Scientist: The surface this antibody Fv covers is a helical face with neighbouring loops, on the carrier domain of the non-reducing polyketide synthase subA from Metarhizium robertsii.

The target sequence is: EITEGAGSALFNLLSNHLNYPKGLSPDTPLGALGLDSLVAIQLQSDIEQMFGKNSQLMDINESSTFSTLFHTIFPQQ

The starting heavy and light chains are: VH: EVQLVESGGGLVQPGGSLRLSCAASGFTFSYYNIHWVRKAPGKGLEWVARILGSGSSTRYADSVKGRFTISADTSKNTAYLQMNSLRAEDTAVYYCSRDGDYPPDGTDYWGQGTLVTVSS VL: DIQMTQSPSSLSASVGDRVTITCRASQDIDDLLAWYQEKPGKAPKLLIYSADNLQSGVPSRFSGSRSGTDFTLTISSLQPEDFATYYCQQDYGYPYTFGQGTKVEIK

Numbering runs sequentially along each chain. How do they meet?

Colleague: The structures are models, and every effect on binding is an estimate untested by experiment. Heavy CDR-H1 and CDR-H2 lie over the target's G5, A9, N12, N16 and M50, CDR-H3 covers its F11 and F66, and the light chain meets its K22. Each round is compared with the working design, the best so far.

Scientist: Does heavy P104D/light D91N improve affinity?

Colleague: No, predicted affinity drops. Heavy P104 in CDR-H3 rests against target F11, and light D91 in CDR-L3 forms a salt bridge with target K22. The swaps remove a nonpolar ring and neutralize the lysine's partner. Either could matter, but the variant has no reliable pose to examine.

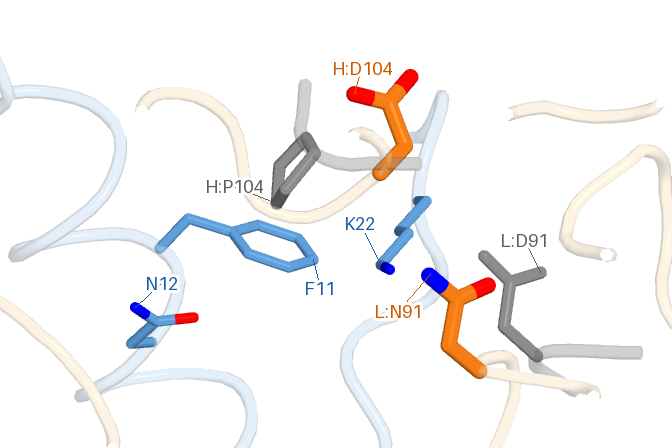
Heavy P104D/light D91N near target F11, N12 and K22, with old side chains gray, new ones orange and target residues blue. Dashes in these pictures mark polar contacts in a single prediction; the discussion ignores those that don't recur across predictions.

Scientist: What's the binding outcome of heavy Y31L/S56G?

Colleague: A predicted reduction. Heavy Y31 in CDR-H1 spreads across target G5, A6, A9, M50 and F51, whereas heavy S56 in CDR-H2 only brushes target N16. Leucine may cover that patch poorly, though the paired swaps and an uncertain pose leave the cause open.

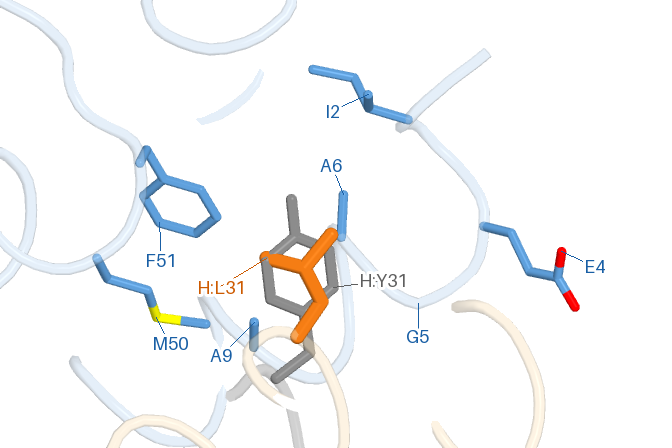
Heavy Y31L beside target G5, A6, A9, M50 and F51.

Scientist: Is binding gained or reduced with heavy N33R/Y102H?

Colleague: Reduced, the model suggests, with no dependable pose. Heavy N33 in CDR-H1 hydrogen-bonds to target N12, and heavy Y102 in CDR-H3 lies against target G7, S8, F11 and F66. Arginine may be too long, or histidine too small and polar.

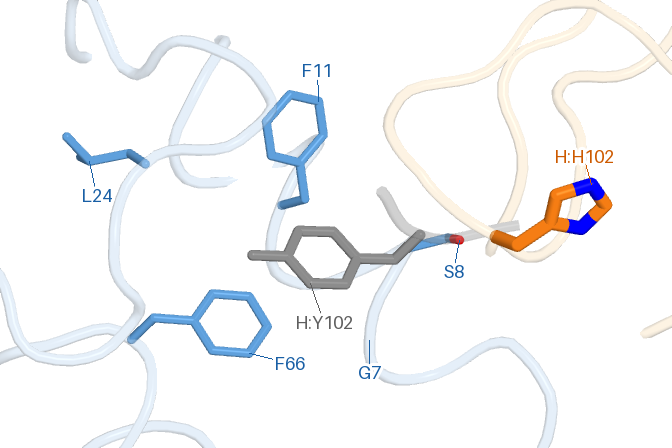
Heavy Y102H beside target G7, S8, F11 and F66.

Scientist: Would heavy Y102T alone tighten or loosen the grip?

Colleague: Loosen it, by prediction. The pose is again uncertain, but a short threonine presumably cannot replace the ring against target F11 and F66.

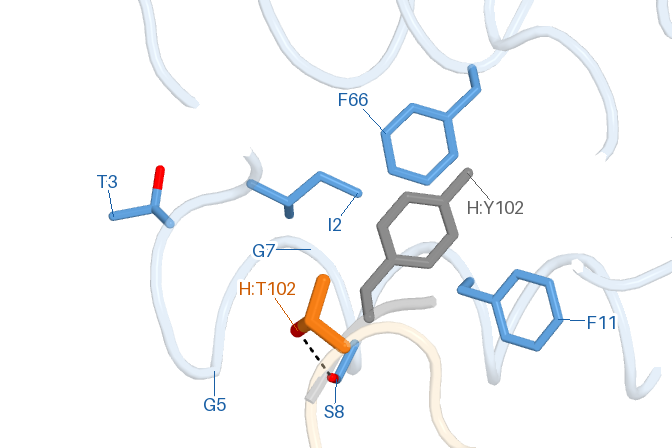
Heavy Y102T near target G7, S8, F11 and F66.

Scientist: Does heavy D101Y raise affinity?

Colleague: No, computed affinity falls. This CDR-H3 aspartate only grazes target S8, so its contacts don't explain the loss, and the variant finds no convincing pose. We still have the starting design.

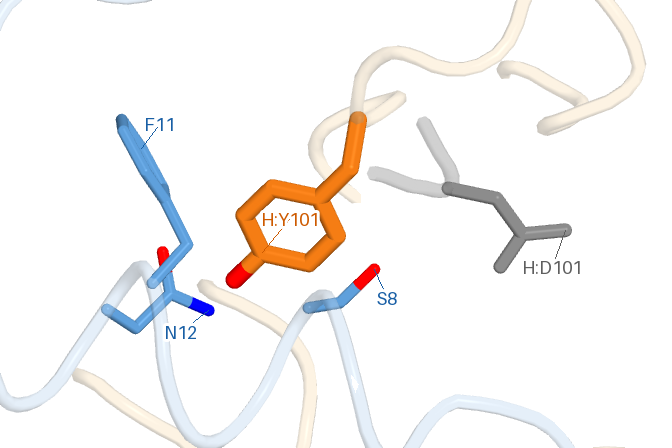
Heavy D101Y, laid onto the earlier design's pose, near target S8, F11 and N12.

Scientist: What comes of heavy S30R?

Colleague: A large predicted improvement. Serine at this CDR-H1 position hardly reaches target M50, while arginine lies against it and hydrogen-bonds to its backbone. A long side chain with a donor at the tip seems to suit that edge of the site. Heavy Y31 also gains a backbone hydrogen bond with target A9, and light D91 and Y96 add hydrogen bonds to target K22. This becomes the working design.

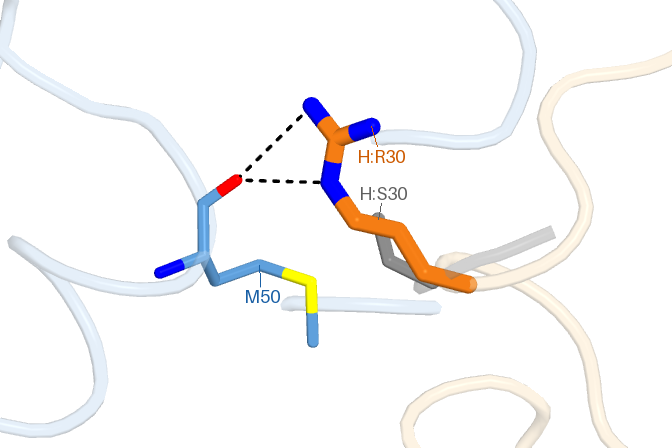
Heavy S30R beside target M50.

Scientist: Do we gain or lose binding with heavy N33T/S56T?

Colleague: We gain, in the model. Heavy T33 keeps the hydrogen bond to target N12, and heavy T56 still only skims target N16. The differences lie elsewhere: heavy D101 now bonds to the backbone of target G5 and S8, while heavy Y102 lets go of S8 and light D91 loses its hydrogen bond to target K22. The loops may be seating differently, but neither swap can take the credit alone. Both are carried forward.

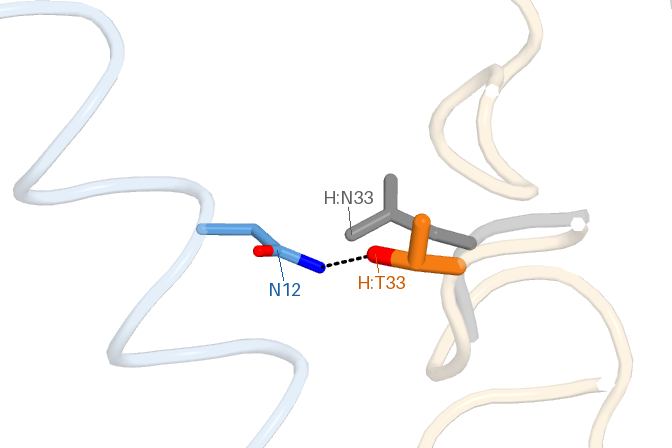
Heavy N33T beside target N12.

Scientist: Would heavy L52F tighten or loosen the hold?

Colleague: It is expected to tighten it. Leucine at this CDR-H2 position touches target N12, while phenylalanine spans N12 and N16, probably because a flat ring covers more of the helix face. Heavy D101 adds a bond to the backbone of target G7, and heavy Y102 reaches target P26. Heavy F52 joins the working design.

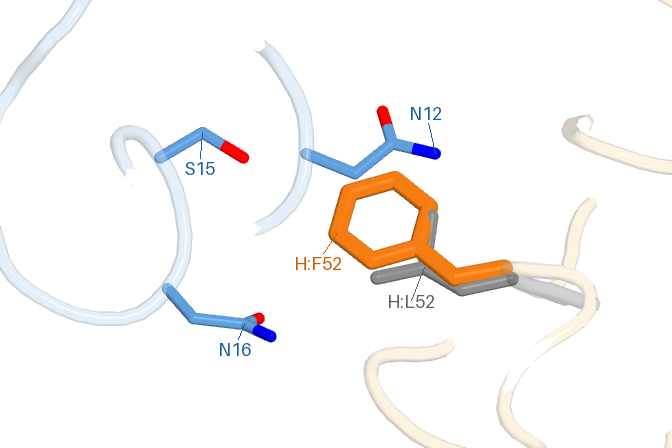
Heavy L52F beside target N12, S15 and N16.

Scientist: Is affinity improved by heavy R30S/Y31H?

Colleague: No, modelled affinity declines. Serine gives up the arginine's hold on target M50. Histidine keeps the tyrosine's backbone bonds but loses its packing with target I2, A6 and F51. New hydrogen bonds from CDR-H1 to target E4 apparently don't compensate. Since this undoes an earlier gain, histidine's own cost is unclear.

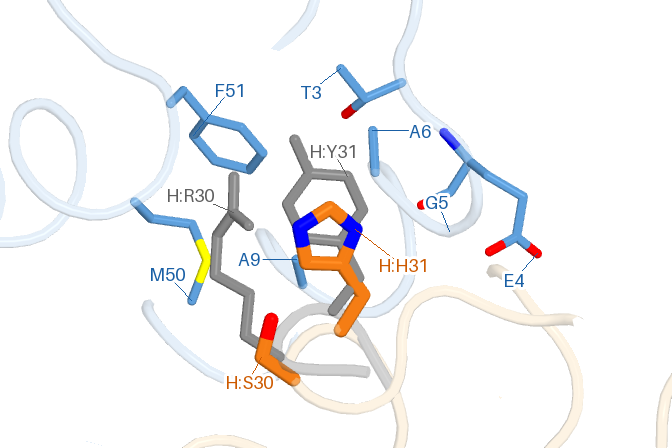
Heavy R30S/Y31H near target E4, G5, A9, M50 and F51.

Scientist: What's the outcome of heavy Y102A?

Colleague: A reduction in predicted binding. Tyrosine touches target G7, F11, P26 and F66, and alanine retains only G7. That suggests the ring earns its place by covering nonpolar surface.

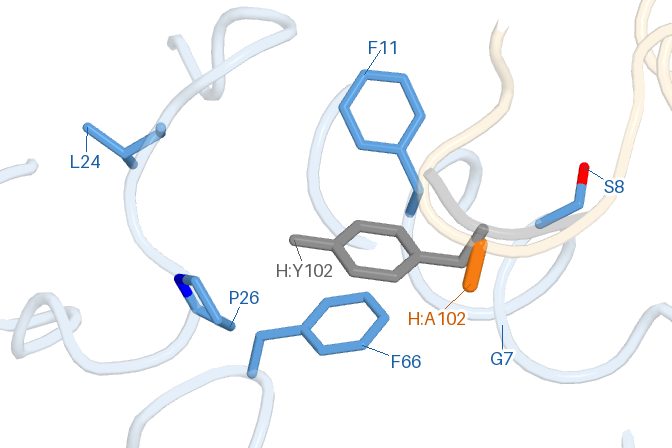
Heavy Y102A near target G7, F11, P26 and F66.

Scientist: Is binding gained or reduced with heavy S57Q/D101Q?

Colleague: Sharply reduced, by prediction. Heavy Q57 in CDR-H2 gains packing and a hydrogen bond with target N16, which serine scarcely meets. But heavy D101 bonds to the backbone of target G5, G7 and S8, and glutamine keeps only the G5 bond. Backbone NH groups near the start of a helix often suit a compact carboxylate, so I suspect that loss, though the swaps come together.

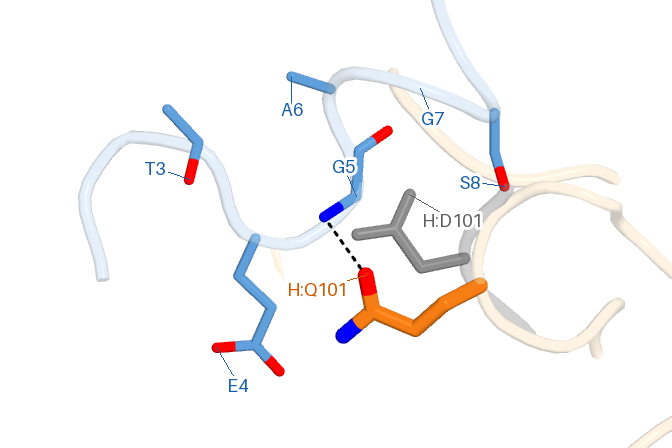
Heavy D101Q near target G5, G7 and S8.

Scientist: Would heavy Y102N strengthen or weaken the grip?

Colleague: Weaken it, according to the model. Asparagine makes no lasting contact with the target, giving up the tyrosine's packing against F11, P26 and F66. A small amide seems a poor match for that greasy patch.

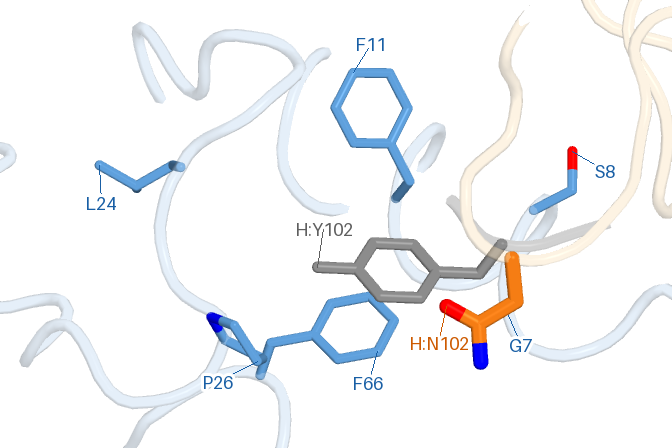
Heavy Y102N near target G7, F11, P26 and F66.

Scientist: Does heavy D101L improve affinity?

Colleague: No, predicted affinity drops steeply. Leucine's side chain cannot hydrogen-bond, and it leaves target G5, G7 and S8 to lie against F11 and K22. Heavy Y32 and P104 lose hydrogen bonds too. Together with tyrosine and glutamine, this points to a need for a short, charged acceptor here.

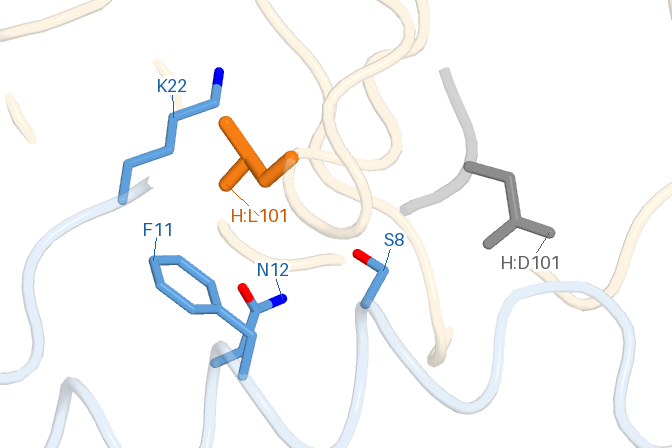
Heavy D101L, with the old binder laid onto the new pose, near target S8, F11, N12 and K22.

Scientist: What happens to binding with heavy Y32K/F52L?

Colleague: A large computed reduction. Heavy Y32 in CDR-H1 sits against target G5 and bonds to its backbone, whereas lysine hardly touches it. Heavy L52 gives up target N16, and heavy D99 in CDR-H3 loses a salt bridge that the working design makes with target K22. Removing either ring could contribute.

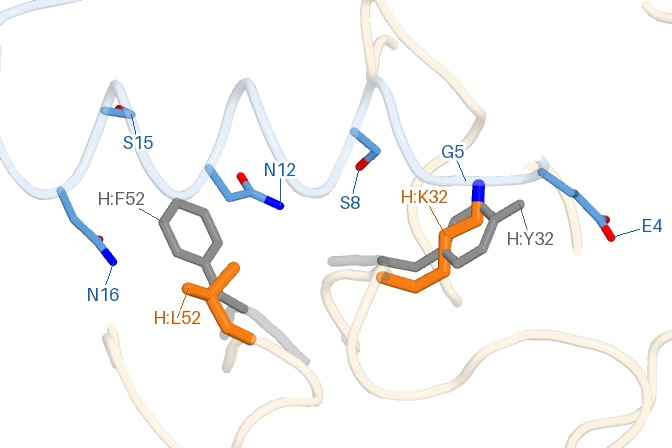
Heavy Y32K/F52L near target G5, S8, N12 and N16.

Scientist: Is binding gained or reduced with heavy Y32T alone?

Colleague: Reduced, the prediction says. Threonine leaves target G5 and only brushes N12, and the heavy D99 salt bridge goes again. Glycine leaves its backbone exposed, and tyrosine seems able to both cover and bond to it, which neither threonine nor lysine manages.

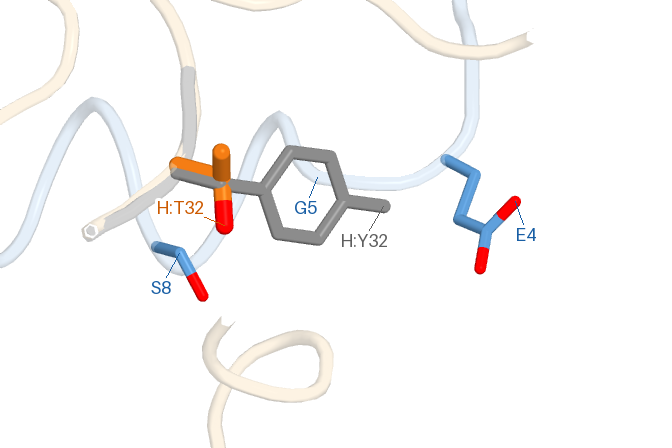
Heavy Y32T near target E4, G5 and S8.

Scientist: Would heavy Y102R tighten or loosen the grip?

Colleague: It is predicted to loosen it greatly. Arginine abandons the tyrosine's patch and just grazes target F70. Heavy D101 loses its bonds to target G5 and G7 and sits near the like-charged target E4. Size alone apparently cannot stand in for the tyrosine ring.

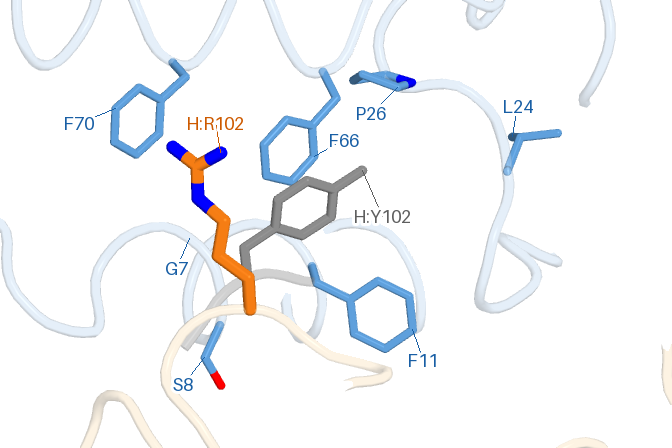
Heavy Y102R near target F11, P26, F66 and F70.

Scientist: Does light L32Y increase affinity?

Colleague: No, modelled affinity goes down. Tyrosine at this CDR-L1 position keeps leucine's packing on target K22 and adds bonds to the backbone of K22 and G23. However, heavy D99 loses its salt bridge, heavy D101 its bond to target G7, and heavy Y102 its contact with target P26. The local gain may come at the expense of CDR-H3's fit.

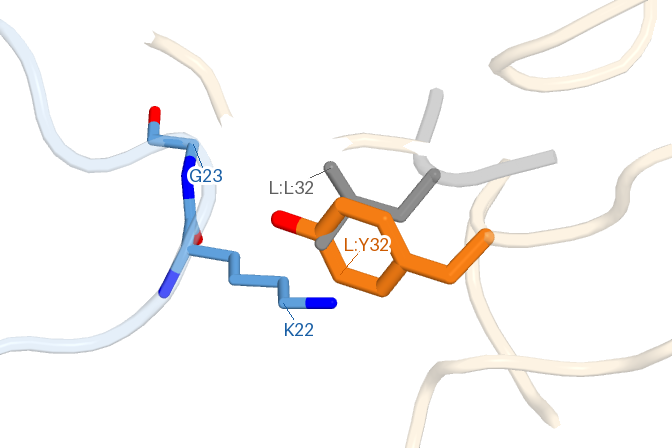
Light L32Y beside target K22 and G23.

Scientist: What's the binding outcome of heavy R30Y/T33I?

Colleague: A large predicted reduction. Heavy Y30 still touches target M50 and heavy I33 still touches target N12, but each loses its predecessor's hydrogen bond. CDR-H3 also loses contacts at target G7 and P26. Packing alone seems insufficient, though I can't divide the loss between the swaps.

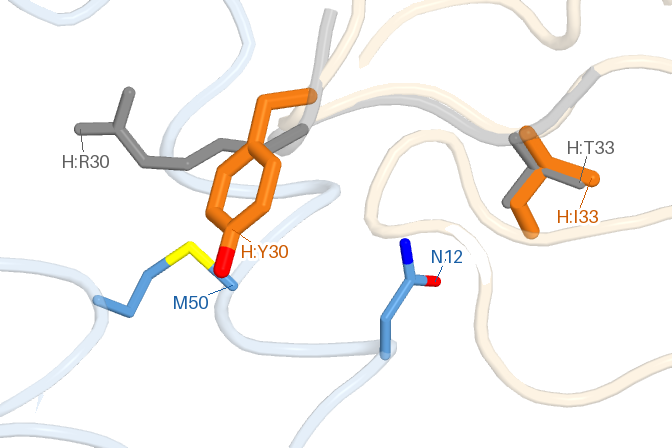
Heavy R30Y/T33I beside target N12 and M50.

Scientist: Which design comes out best overall?

Colleague: The one carrying heavy S30R/N33T/L52F/S56T. It is predicted to bind far better than the start, with a confidently modelled interface.

Its sequences are: VH: EVQLVESGGGLVQPGGSLRLSCAASGFTFRYYTIHWVRKAPGKGLEWVARIFGSGTSTRYADSVKGRFTISADTSKNTAYLQMNSLRAEDTAVYYCSRDGDYPPDGTDYWGQGTLVTVSS VL: DIQMTQSPSSLSASVGDRVTITCRASQDIDDLLAWYQEKPGKAPKLLIYSADNLQSGVPSRFSGSRSGTDFTLTISSLQPEDFATYYCQQDYGYPYTFGQGTKVEIK

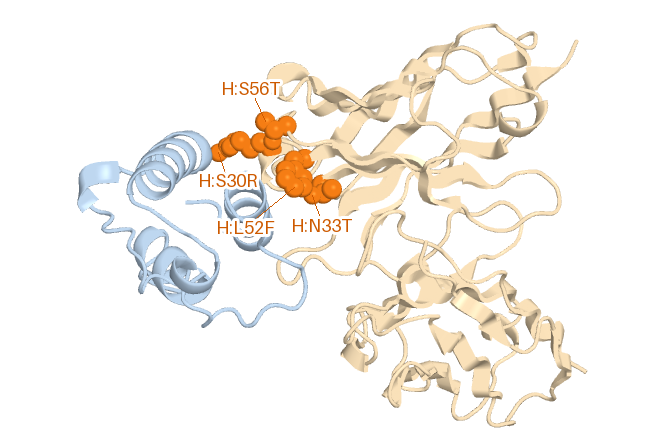
The whole final complex, with the target pale blue, the binder pale orange and side chains that differ from the start as orange spheres.

Scientist: So what does this target want from a binder?

Colleague: The predictions favor aromatic rings over its surface, with hydrogen bonds to its exposed backbone. Heavy Y102 covers target F11, P26 and F66, heavy Y32 covers G5, and heavy F52 spans N12 and N16. Heavy Y31 lies across target A9, M50 and F51, though it is never swapped alone.

Among polar groups, they favor arginine at heavy 30 for the backbone of target M50, and aspartate at heavy 101 for the backbone of G5, G7 and S8. The best design also has small threonines at heavy 33 and 56, bonding to target N12 and N16. Target K22 is met by the acidic heavy D99 and light D91, flanked by light L32 and heavy P104.

They argue against small or charged replacements for the tyrosines at heavy 32 and 102, longer or nonpolar side chains at heavy 101, and swaps like light L32Y that add local bonds while disturbing CDR-H3.